User: The target is a ribosomal subunit interface protein from Bacteria candidate phyla. How does the starting antibody Fv sit on it?

Target: MEKNITLKEVTITPTRRERIEKKIDKLEKFFDNIISVNVLLEKDNTRYIAEIRTHLGHKTITAKKQAYNLSAAIDNVYKKIKREISEYKTRIRKK

Starting design: VH: QVQLVESGGGVVQPGRSLRLSCAASGFTISIYGMHWVRQAPGKGLEWVAVMSGIEGNIDYVDSVKGRFTISRDNSKNTLYLQMNRLRAEDTAVYYCARTEPNSFPSKRFRQNIDIYVWGQGTTVTVSS VL: DIQMTQSPSSLSASVGDRVTITCRASQGISNNLGWYQQKPGKAPKRLIYAASFLESGVPSRFSGSGSGTEFTLTISSVQPEDFVTYYCLQGYSYRRTFGGGTKVEIK

The predicted pose of the binder on its target:
Amino acid sequence: MEKNITLKEVTITPTRRERIEKKIDKLEKFFDNIISVNVLLEKDNTRYIAEIRTHLGHKTITAKKQAYNLSAAIDNVYKKIKREISEYKTRIRKK
Amino acid sequence: QVQLVESGGGVVQPGRSLRLSCAASGFTISIYGMHWVRQAPGKGLEWVAVMSGIEGNIDYVDSVKGRFTISRDNSKNTLYLQMNRLRAEDTAVYYCARTEPNSFPSKRFRQNIDIYVWGQGTTVTVSS
Amino acid sequence: DIQMTQSPSSLSASVGDRVTITCRASQGISNNLGWYQQKPGKAPKRLIYAASFLESGVPSRFSGSGSGTEFTLTISSVQPEDFVTYYCLQGYSYRRTFGGGTKVEIK
């Protein structure tokens, strides 16, 4: 799984970055055949925007959330992307 | 708010020197990758030099190595390009440019750090 | 150095046409590619970063795709203000490399 992060007007500590990276790595444990994950973290005035884009071969699934707090934006977007991948994988298994 | 303003361009004879300045405002220069990019008249963009933010790593395009020196003064929030032994082929508009913020190295994820903010440029003409 | 081969060097289009510009890297660069627009006499402006992320304030007719060695900028319906020059830039190494540029001209 190829893993990329982009920070737009945001700096993060090594500890925070490691936590984010470990959280994203868990997607591989829950779902097979993830080709790449791209994480974008952005600060827009008083809010943080977190976006996760996953490439699953023929399908790209994107989730985006914003929050007052960077940790909250990350937690919310992770929960959303995990749900959306799960729903997609369930649909293609049912046929 | 975030702004880069270049200065120090002019017309000089071959073999002479110029120092370009890039005054930064609205951000702290030392945590960003800073670049010089040039464009000869009627030509495309050519990358010239970089100073990375947190680590301070420096590199140059081969055609200017040994002649040009990139530096910064953090107390003045200013980037410099010292250009020595100028040649006619150095004639160009010189842009100062800034990337996204650097973060600490990681073994898990690759970080994308692209040029994002540009100055308006300063013109250097090298002619006899 | 990482060579960036941008094609075409120029193209002609009518307003409303779909325009496609390609950059090829001499080695894998993951998604470390940006697309820039430059109007005559102006500094470049970033349109796309990380291969496919649209910069804030850039019209949705612009899109980027690709990873590794092949990258594409697409303008779905070109507008009068889009007849300018475009560049790709690899950000994989400290030593940045621009593509040669593509001038989009009105037919």
């Amino acid at each position: 799984m190829e893993k990329n992060i982009t920070l737009k007007e945001v700096t993060i500590t090594p500890t925070r970055r490691e936590r984010i990276e470990k959280k994203i790595d868990k997607l591989e444990k829950f779902f097979d055949n993830i080709i790449s994950v791209n994480v974008l973290l952005e600060k827009d005035n008083t809010r943080y925007i977190a976006e996760i884009r996953t490439h699953l071969g023929h399908k790209t699934i994107t989730a985006k959330k914003q929050a007052y707090n960077l940790s909250a934006a990350i937690d919310n977007v992770y929960k959303k992307i995990k749900r959306e991948i799960s729903e997609y994988k369930t649909r293609i298994r049912k046929k | 708010q975030v702004q880069l303003v270049e200065s120090g361009g002019g017309v000089v004879q071959p073999g002479r020197s110029l120092r370009l300045s890039c005054a930064a405002s609205g951000f702290t220069i030392s945590i960003y990758g800073m670049h010089w990019v040039r464009q000869a008249p009627g030509k495309g963009l050519e990358w010239v030099a970089v100073m990375s933010g947190i680590e301070g790593n420096i590199d140059y395009v081969d055609s200017v190595k040994g002649r040009f020196t990139i530096s910064r003064d953090n107390s003045k929030n200013t980037l410099y390009l010292q250009m020595n032994r100028l040649r006619a082929e150095d004639t160009a508009v010189y842009y100062c440019a800034r990337t996204e913020p650097n973060s600490f190295p990681s073994k898990r994820f690759r970080q994308n750090i692209d040029i994002y903010v540009w100055g308006q440029g300063t013109t250097v003409t090298v002619s006899s | 150095d990482i060579q960036m081969t941008q094609s075409p060097s120029s193209l002609s289009a009518s307003v409303g046409d779909r325009v496609t510009i390609t950059c090829r890297a001499s080695q894998g660069i993951s998604n470390n590619l940006g697309w820039y627009q430059q109007k005559p006499g102006k500094a470049p402006k970033r349109l796309i970063y990380a291969a496919s992320f649209l910069e804030s304030g850039v019209p949705s007719r612009f899109s980027g795709s690709g990873s590794g060695t092949e990258f594409t900028l697409t303008i779905s319906s070109v507008q009068p203000e889009d007849f300018v020059t475009y560049y790709c830039l690899q950000g994989y190494s400290y030593r940045r490399t621009f593509g040669g540029g593509t001038k989009v001209e009105i037919k």

Advisor: All structures and binding outcomes here are computed, not measured. Numbering is sequential along each chain. Heavy-chain CDR-H3 runs along the target's first strand, where heavy-chain R110 and N112 pair backbones with target K3 and I5. The loop also meets the helix carrying target R17, E21 and D25. The light chain covers target strand residues including N38, L40 and R53.

User: What happens with heavy-chain S106R/Y116H plus light-chain F53L/S56D?

Advisor: Heavy-chain S106 hydrogen-bonds to target E21, and Y116 rests against target K8. Light-chain F53 lies on target N38, L40, E51 and R53, while S56 grazes K8. The combination is predicted to weaken binding. No reliable pose emerges, and no single substitution can be blamed. The start remains the reference, the best design so far.

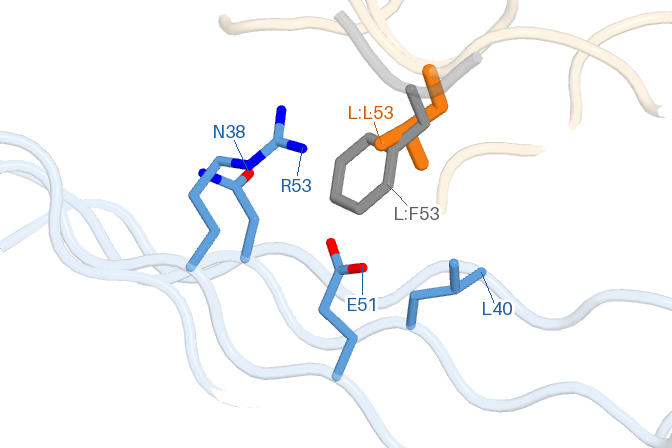
Light-chain F53L near target N38, L40, E51 and R53, with the old side chain gray, the new one orange and target residues blue. In every panel, a dashed line is a polar contact in that particular model; the text counts only contacts that most of the models share.

User: And heavy-chain Y116F alone?

Advisor: This removes the hydroxyl from the ring against target K8. The modelled interface deteriorates, and the tyrosine stays. The hydroxyl may suit these charged surroundings, but the pose is too uncertain to show why.

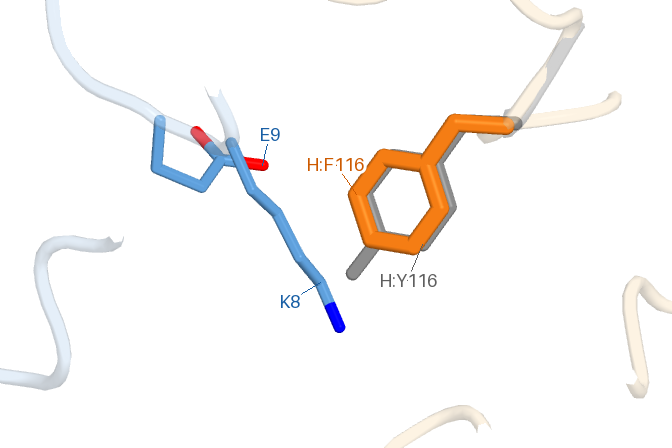
Heavy-chain Y116F beside target K8 and E9.

User: What does light-chain S52F do?

Advisor: This CDR-L2 serine hydrogen-bonds to target R53 through both backbone and side chain. The substitution is predicted to strengthen binding greatly and becomes the reference. The ring settles on target N38 and R53, and heavy-chain R108 gains a salt bridge to target E18, although heavy-chain E100 loses its hydrogen bond to target E9. A broad aromatic face probably covers the flat amide and guanidinium groups better than serine can.

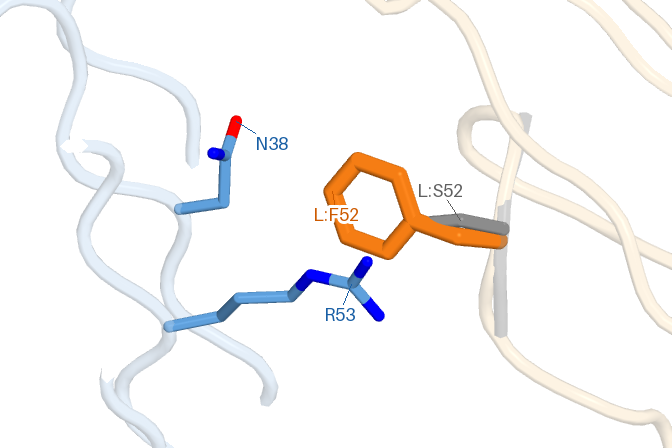
Light-chain S52F with target N38 and R53.

User: How about light-chain F52D?

Advisor: Replacing the ring on target N38 and R53 with an acid is computed to be unfavorable, so F52 stays. Aspartate makes a salt bridge and a backbone hydrogen bond to R53 but leaves N38. Charge pairing at an exposed site competes with water and apparently cannot repay the lost coverage.

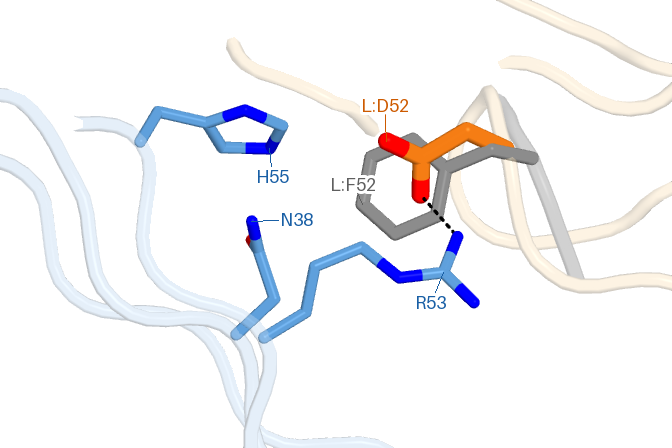
Light-chain F52D near target N38, R53 and H55.

User: What about heavy-chain S52T/E100D with light-chain F52S/R96G?

Advisor: Heavy-chain E100 only brushes target T6 and L7, and light-chain F52 covers target N38 and R53. The other two make no lasting target contact. Predicted binding is severely impaired, and the set is dropped. The complex cannot be placed reliably. Undoing the helpful phenylalanine probably contributes, though its share is unknown.

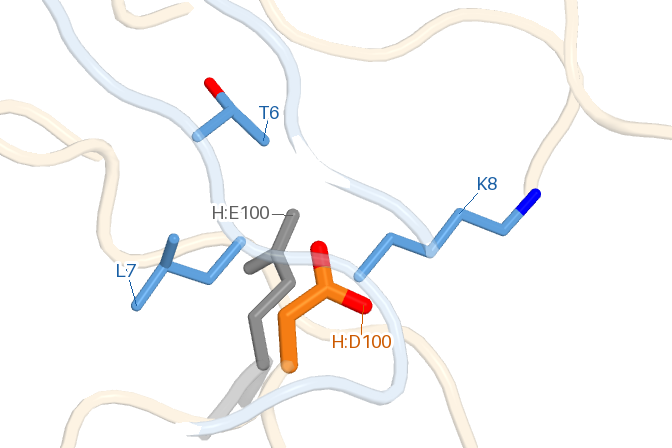
Heavy-chain E100D beside target T6, L7 and K8.

User: How does light-chain S30R fare?

Advisor: This CDR-L1 serine hydrogen-bonds to target E2 and N4. With arginine the modelled interface improves, giving a new reference. R30 lies against E2, still bonds to N4 and adds a hydrogen bond to the backbone of target K3. Its reach and multiple donors probably suit this polar end of the strand.

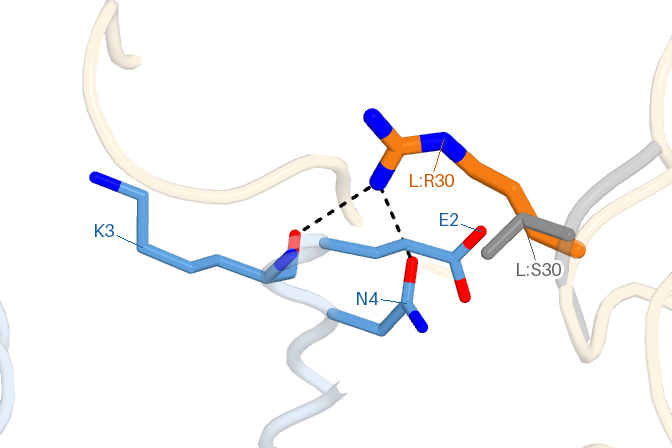
Light-chain S30R with target E2, K3 and N4.

User: Next, heavy-chain S103Q/S106Y/Y116L with light-chain F52L?

Advisor: Heavy-chain S103 and S106 hydrogen-bond to target R17 and E21 respectively, and Y116 meets target K8. Light-chain F52 covers target N38 and R53. The step is computed to be highly unfavorable and is discarded. Heavy-chain Q103 reaches the backbone of target V10 and I12, but Y106 loses E21, L116 scarcely reaches target E9, and light-chain L52 keeps only R53. Heavy-chain F104 shifts from target P14 toward I5, L7 and I12. Bulkier residues may displace the loop, though the causes cannot be separated.

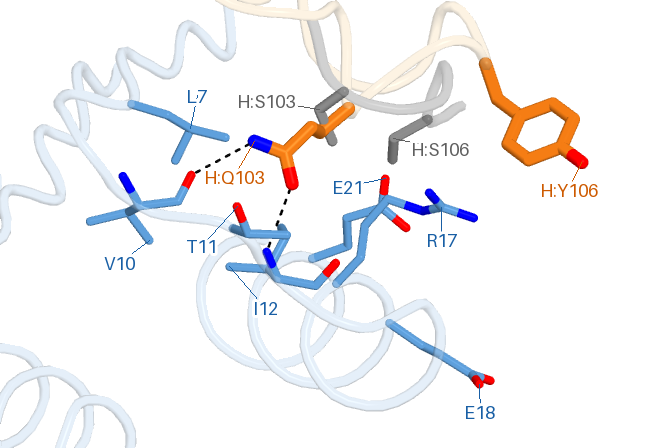
Heavy-chain S103Q/S106Y among target L7, V10, T11, I12, R17, E18 and E21.

User: What follows from light-chain F53I?

Advisor: In the reference, this ring spans target L40 and E51. Isoleucine is predicted to weaken binding sharply and is not kept. It holds only L40, while light-chain Y49 loses L40 and heavy-chain F109 loses target V39. A shorter, branched side chain seems unable to support the surrounding packing.

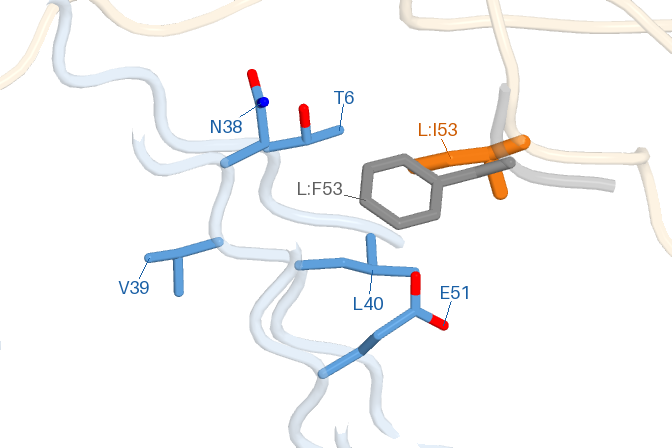
Light-chain F53I near target T6, N38, V39, L40 and E51.

User: And heavy-chain F104Y?

Advisor: F104 rests on target P14, and its backbone hydrogen-bonds to target R17. Predicted binding is essentially unchanged, so the reference stands. Tyrosine keeps both contacts, and its hydroxyl appears to add nothing.

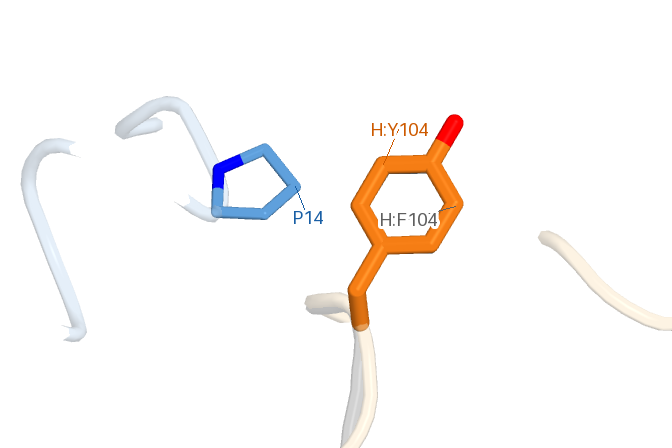
Heavy-chain F104Y against target P14.

User: What does light-chain F53M do?

Advisor: It puts a flexible chain in place of the ring on target L40 and E51. The modelled interface deteriorates badly, and F53 stays. Methionine touches both residues, yet heavy-chain F109 again loses target V39. Together with isoleucine, this suggests that the flat, rigid shape matters beyond hydrophobicity.

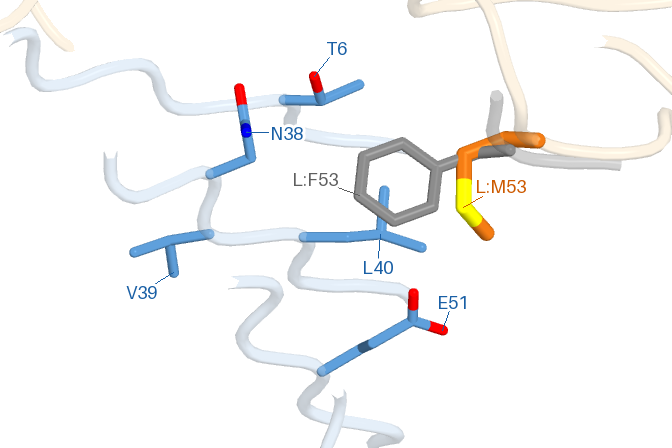
Light-chain F53M near target T6, N38, V39, L40 and E51.

User: What about heavy-chain E100D/N102Q/S103T with light-chain Y94G?

Advisor: Heavy-chain E100 now touches target K8 and sits near the like-charged target E9, while S103 hydrogen-bonds to target R17. The other two have no stable target contact. This step is predicted to improve binding, and all four substitutions enter the reference.

Heavy-chain T103 keeps the R17 bond and adds packing on target L7, which D100 only skims. Heavy-chain Q102 and light-chain G94 stay off the target. Heavy-chain P101 gains target E9 and V10, Y116 moves from K8 to E9, and R108 loses its bridge to target E18. Less acid repulsion and threonine's extra methyl are plausible reasons, but neither is isolated.

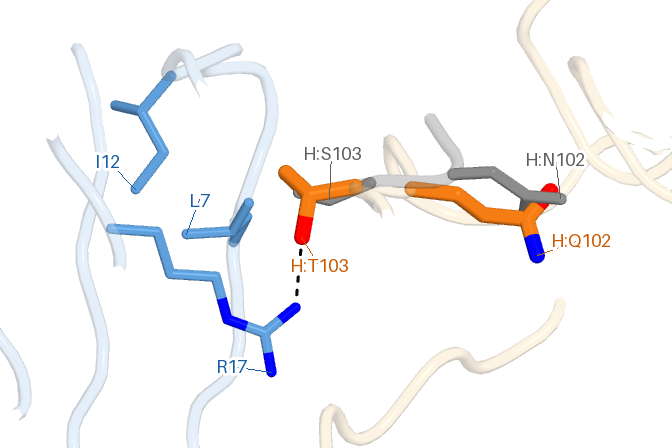
Heavy-chain S103T/N102Q near target L7, I12 and R17.

User: How does heavy-chain F104Y fare on this reference?

Advisor: F104 still rests on target P14 and bonds to target R17 through its backbone. Here the substitution is predicted to impair binding severely, and it is rejected. Tyrosine loses both interactions and hardly reaches R17. The altered neighbors may leave the loop less accommodating, so a neutral substitution need not stay neutral in another background.

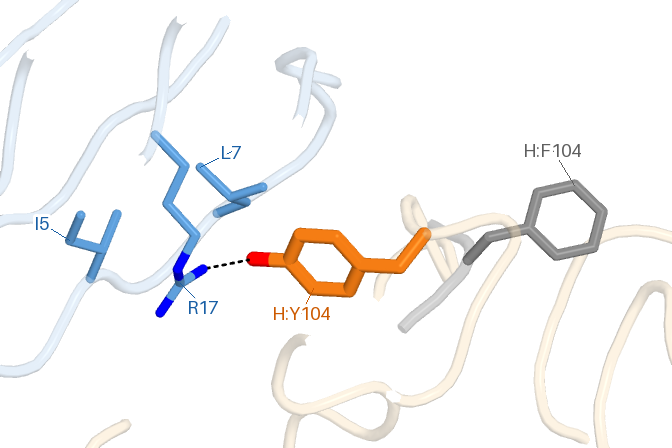
Heavy-chain F104Y near target I5, L7 and R17, with the old binder laid onto the new pose.

User: And heavy-chain I113P?

Advisor: I113 makes no lasting target contact. Proline is computed to be strongly unfavorable, so isoleucine stays. Proline does not touch the target either, but heavy-chain T103 and F104 both lose their hydrogen bonds to target R17. Its constrained backbone probably reshapes CDR-H3.

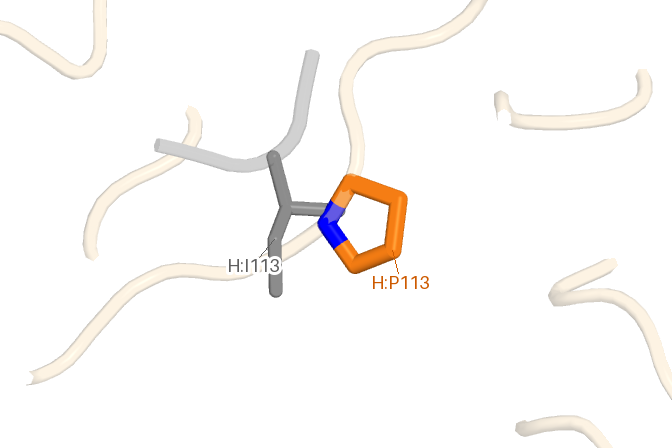
Heavy-chain I113P, with no target residue close enough to draw.

User: What happens with heavy-chain T99I?

Advisor: T99, at the base of CDR-H3, has no regular contact with the target. Predicted binding weakens greatly, and the reference is unchanged. No dependable pose remains to explain this, though threonine may help support the loop.

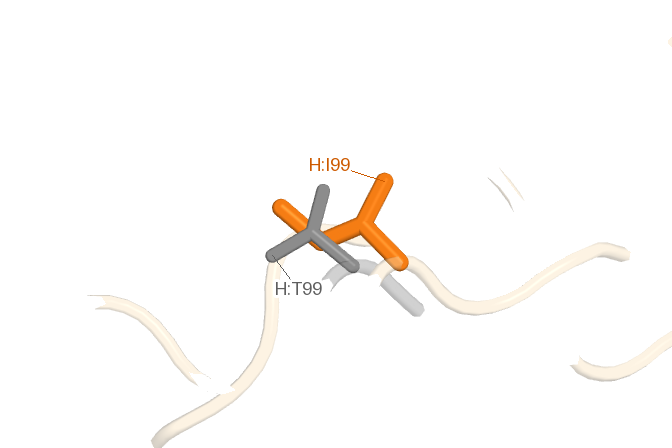
Heavy-chain T99I, with no target residue near enough to show.

User: What about heavy-chain R98Y/N112K with light-chain Y49G/F53W?

Advisor: Heavy-chain R98 forms a salt bridge with target E9, and N112 pairs backbones with target I5. Light-chain Y49 covers target T6, K8 and L40, and F53 covers L40 and E51. The modelled interface deteriorates drastically, and the set is left out. There is no trustworthy pose. Losing both a salt bridge and a broad ring is a plausible cause, and tryptophan cannot be judged separately.

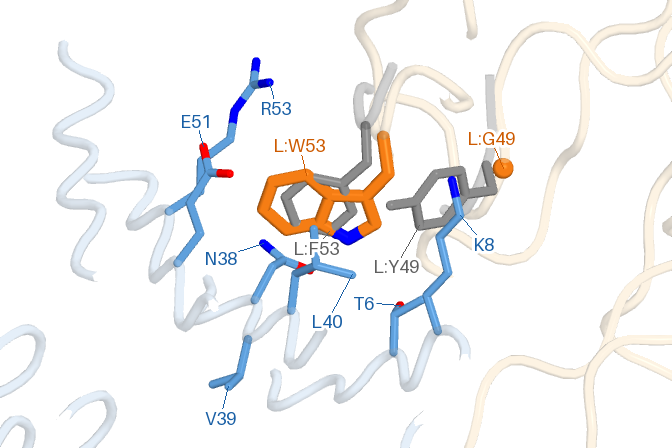
Light-chain F53W/Y49G near target T6, K8, N38, V39, L40, E51 and R53.

User: Which design comes out best overall?

Advisor: The one carrying heavy-chain E100D/N102Q/S103T and light-chain S30R/S52F/Y94G. It is predicted to bind far better than the start, with moderate confidence in the modelled interface.

Final design: VH: QVQLVESGGGVVQPGRSLRLSCAASGFTISIYGMHWVRQAPGKGLEWVAVMSGIEGNIDYVDSVKGRFTISRDNSKNTLYLQMNRLRAEDTAVYYCARTDPQTFPSKRFRQNIDIYVWGQGTTVTVSS VL: DIQMTQSPSSLSASVGDRVTITCRASQGIRNNLGWYQQKPGKAPKRLIYAAFFLESGVPSRFSGSGSGTEFTLTISSVQPEDFVTYYCLQGYSGRRTFGGGTKVEIK

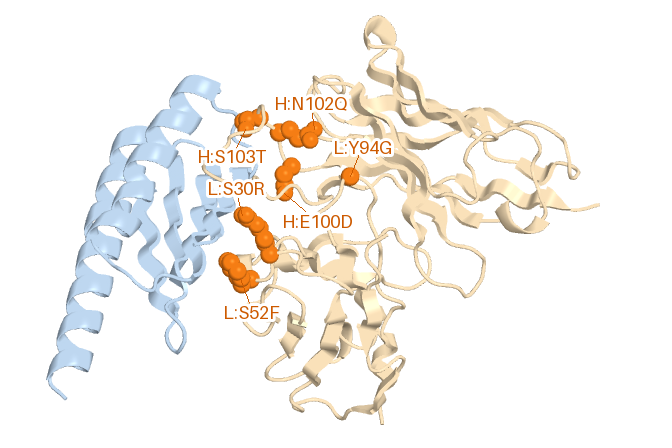
The whole final complex, with the target pale blue, the binder pale orange and side chains that differ from the start as orange spheres.

User: What does this target want from a binder?

Advisor: The predictions favor aromatic coverage of its strands, with phenylalanine at light-chain 52 over target N38 and R53 and at light-chain 53 over L40 and E51. They also favor a long hydrogen-bond donor, arginine, at light-chain 30 beside target E2, K3 and N4.

The best model keeps heavy-chain R110 and N112 paired with the target strand, with heavy-chain F109 and light-chain Y49 packed alongside. Small hydroxyl residues at heavy-chain 103 and 106 meet target R17 and E21, and heavy-chain F104 covers P14. Heavy-chain R98 and R108 pair with target E9 and D25, and light-chain E55 with K8. Most of these are retained contacts that no step tests individually.

The predictions argue against trading the light-chain rings for an acid at 52 or an aliphatic side chain at 53, removing the hydroxyl of heavy-chain Y116, or adding one to F104 in the final loop. They also disfavor heavy-chain T99I and I113P, at positions that seem to shape CDR-H3 without touching the target.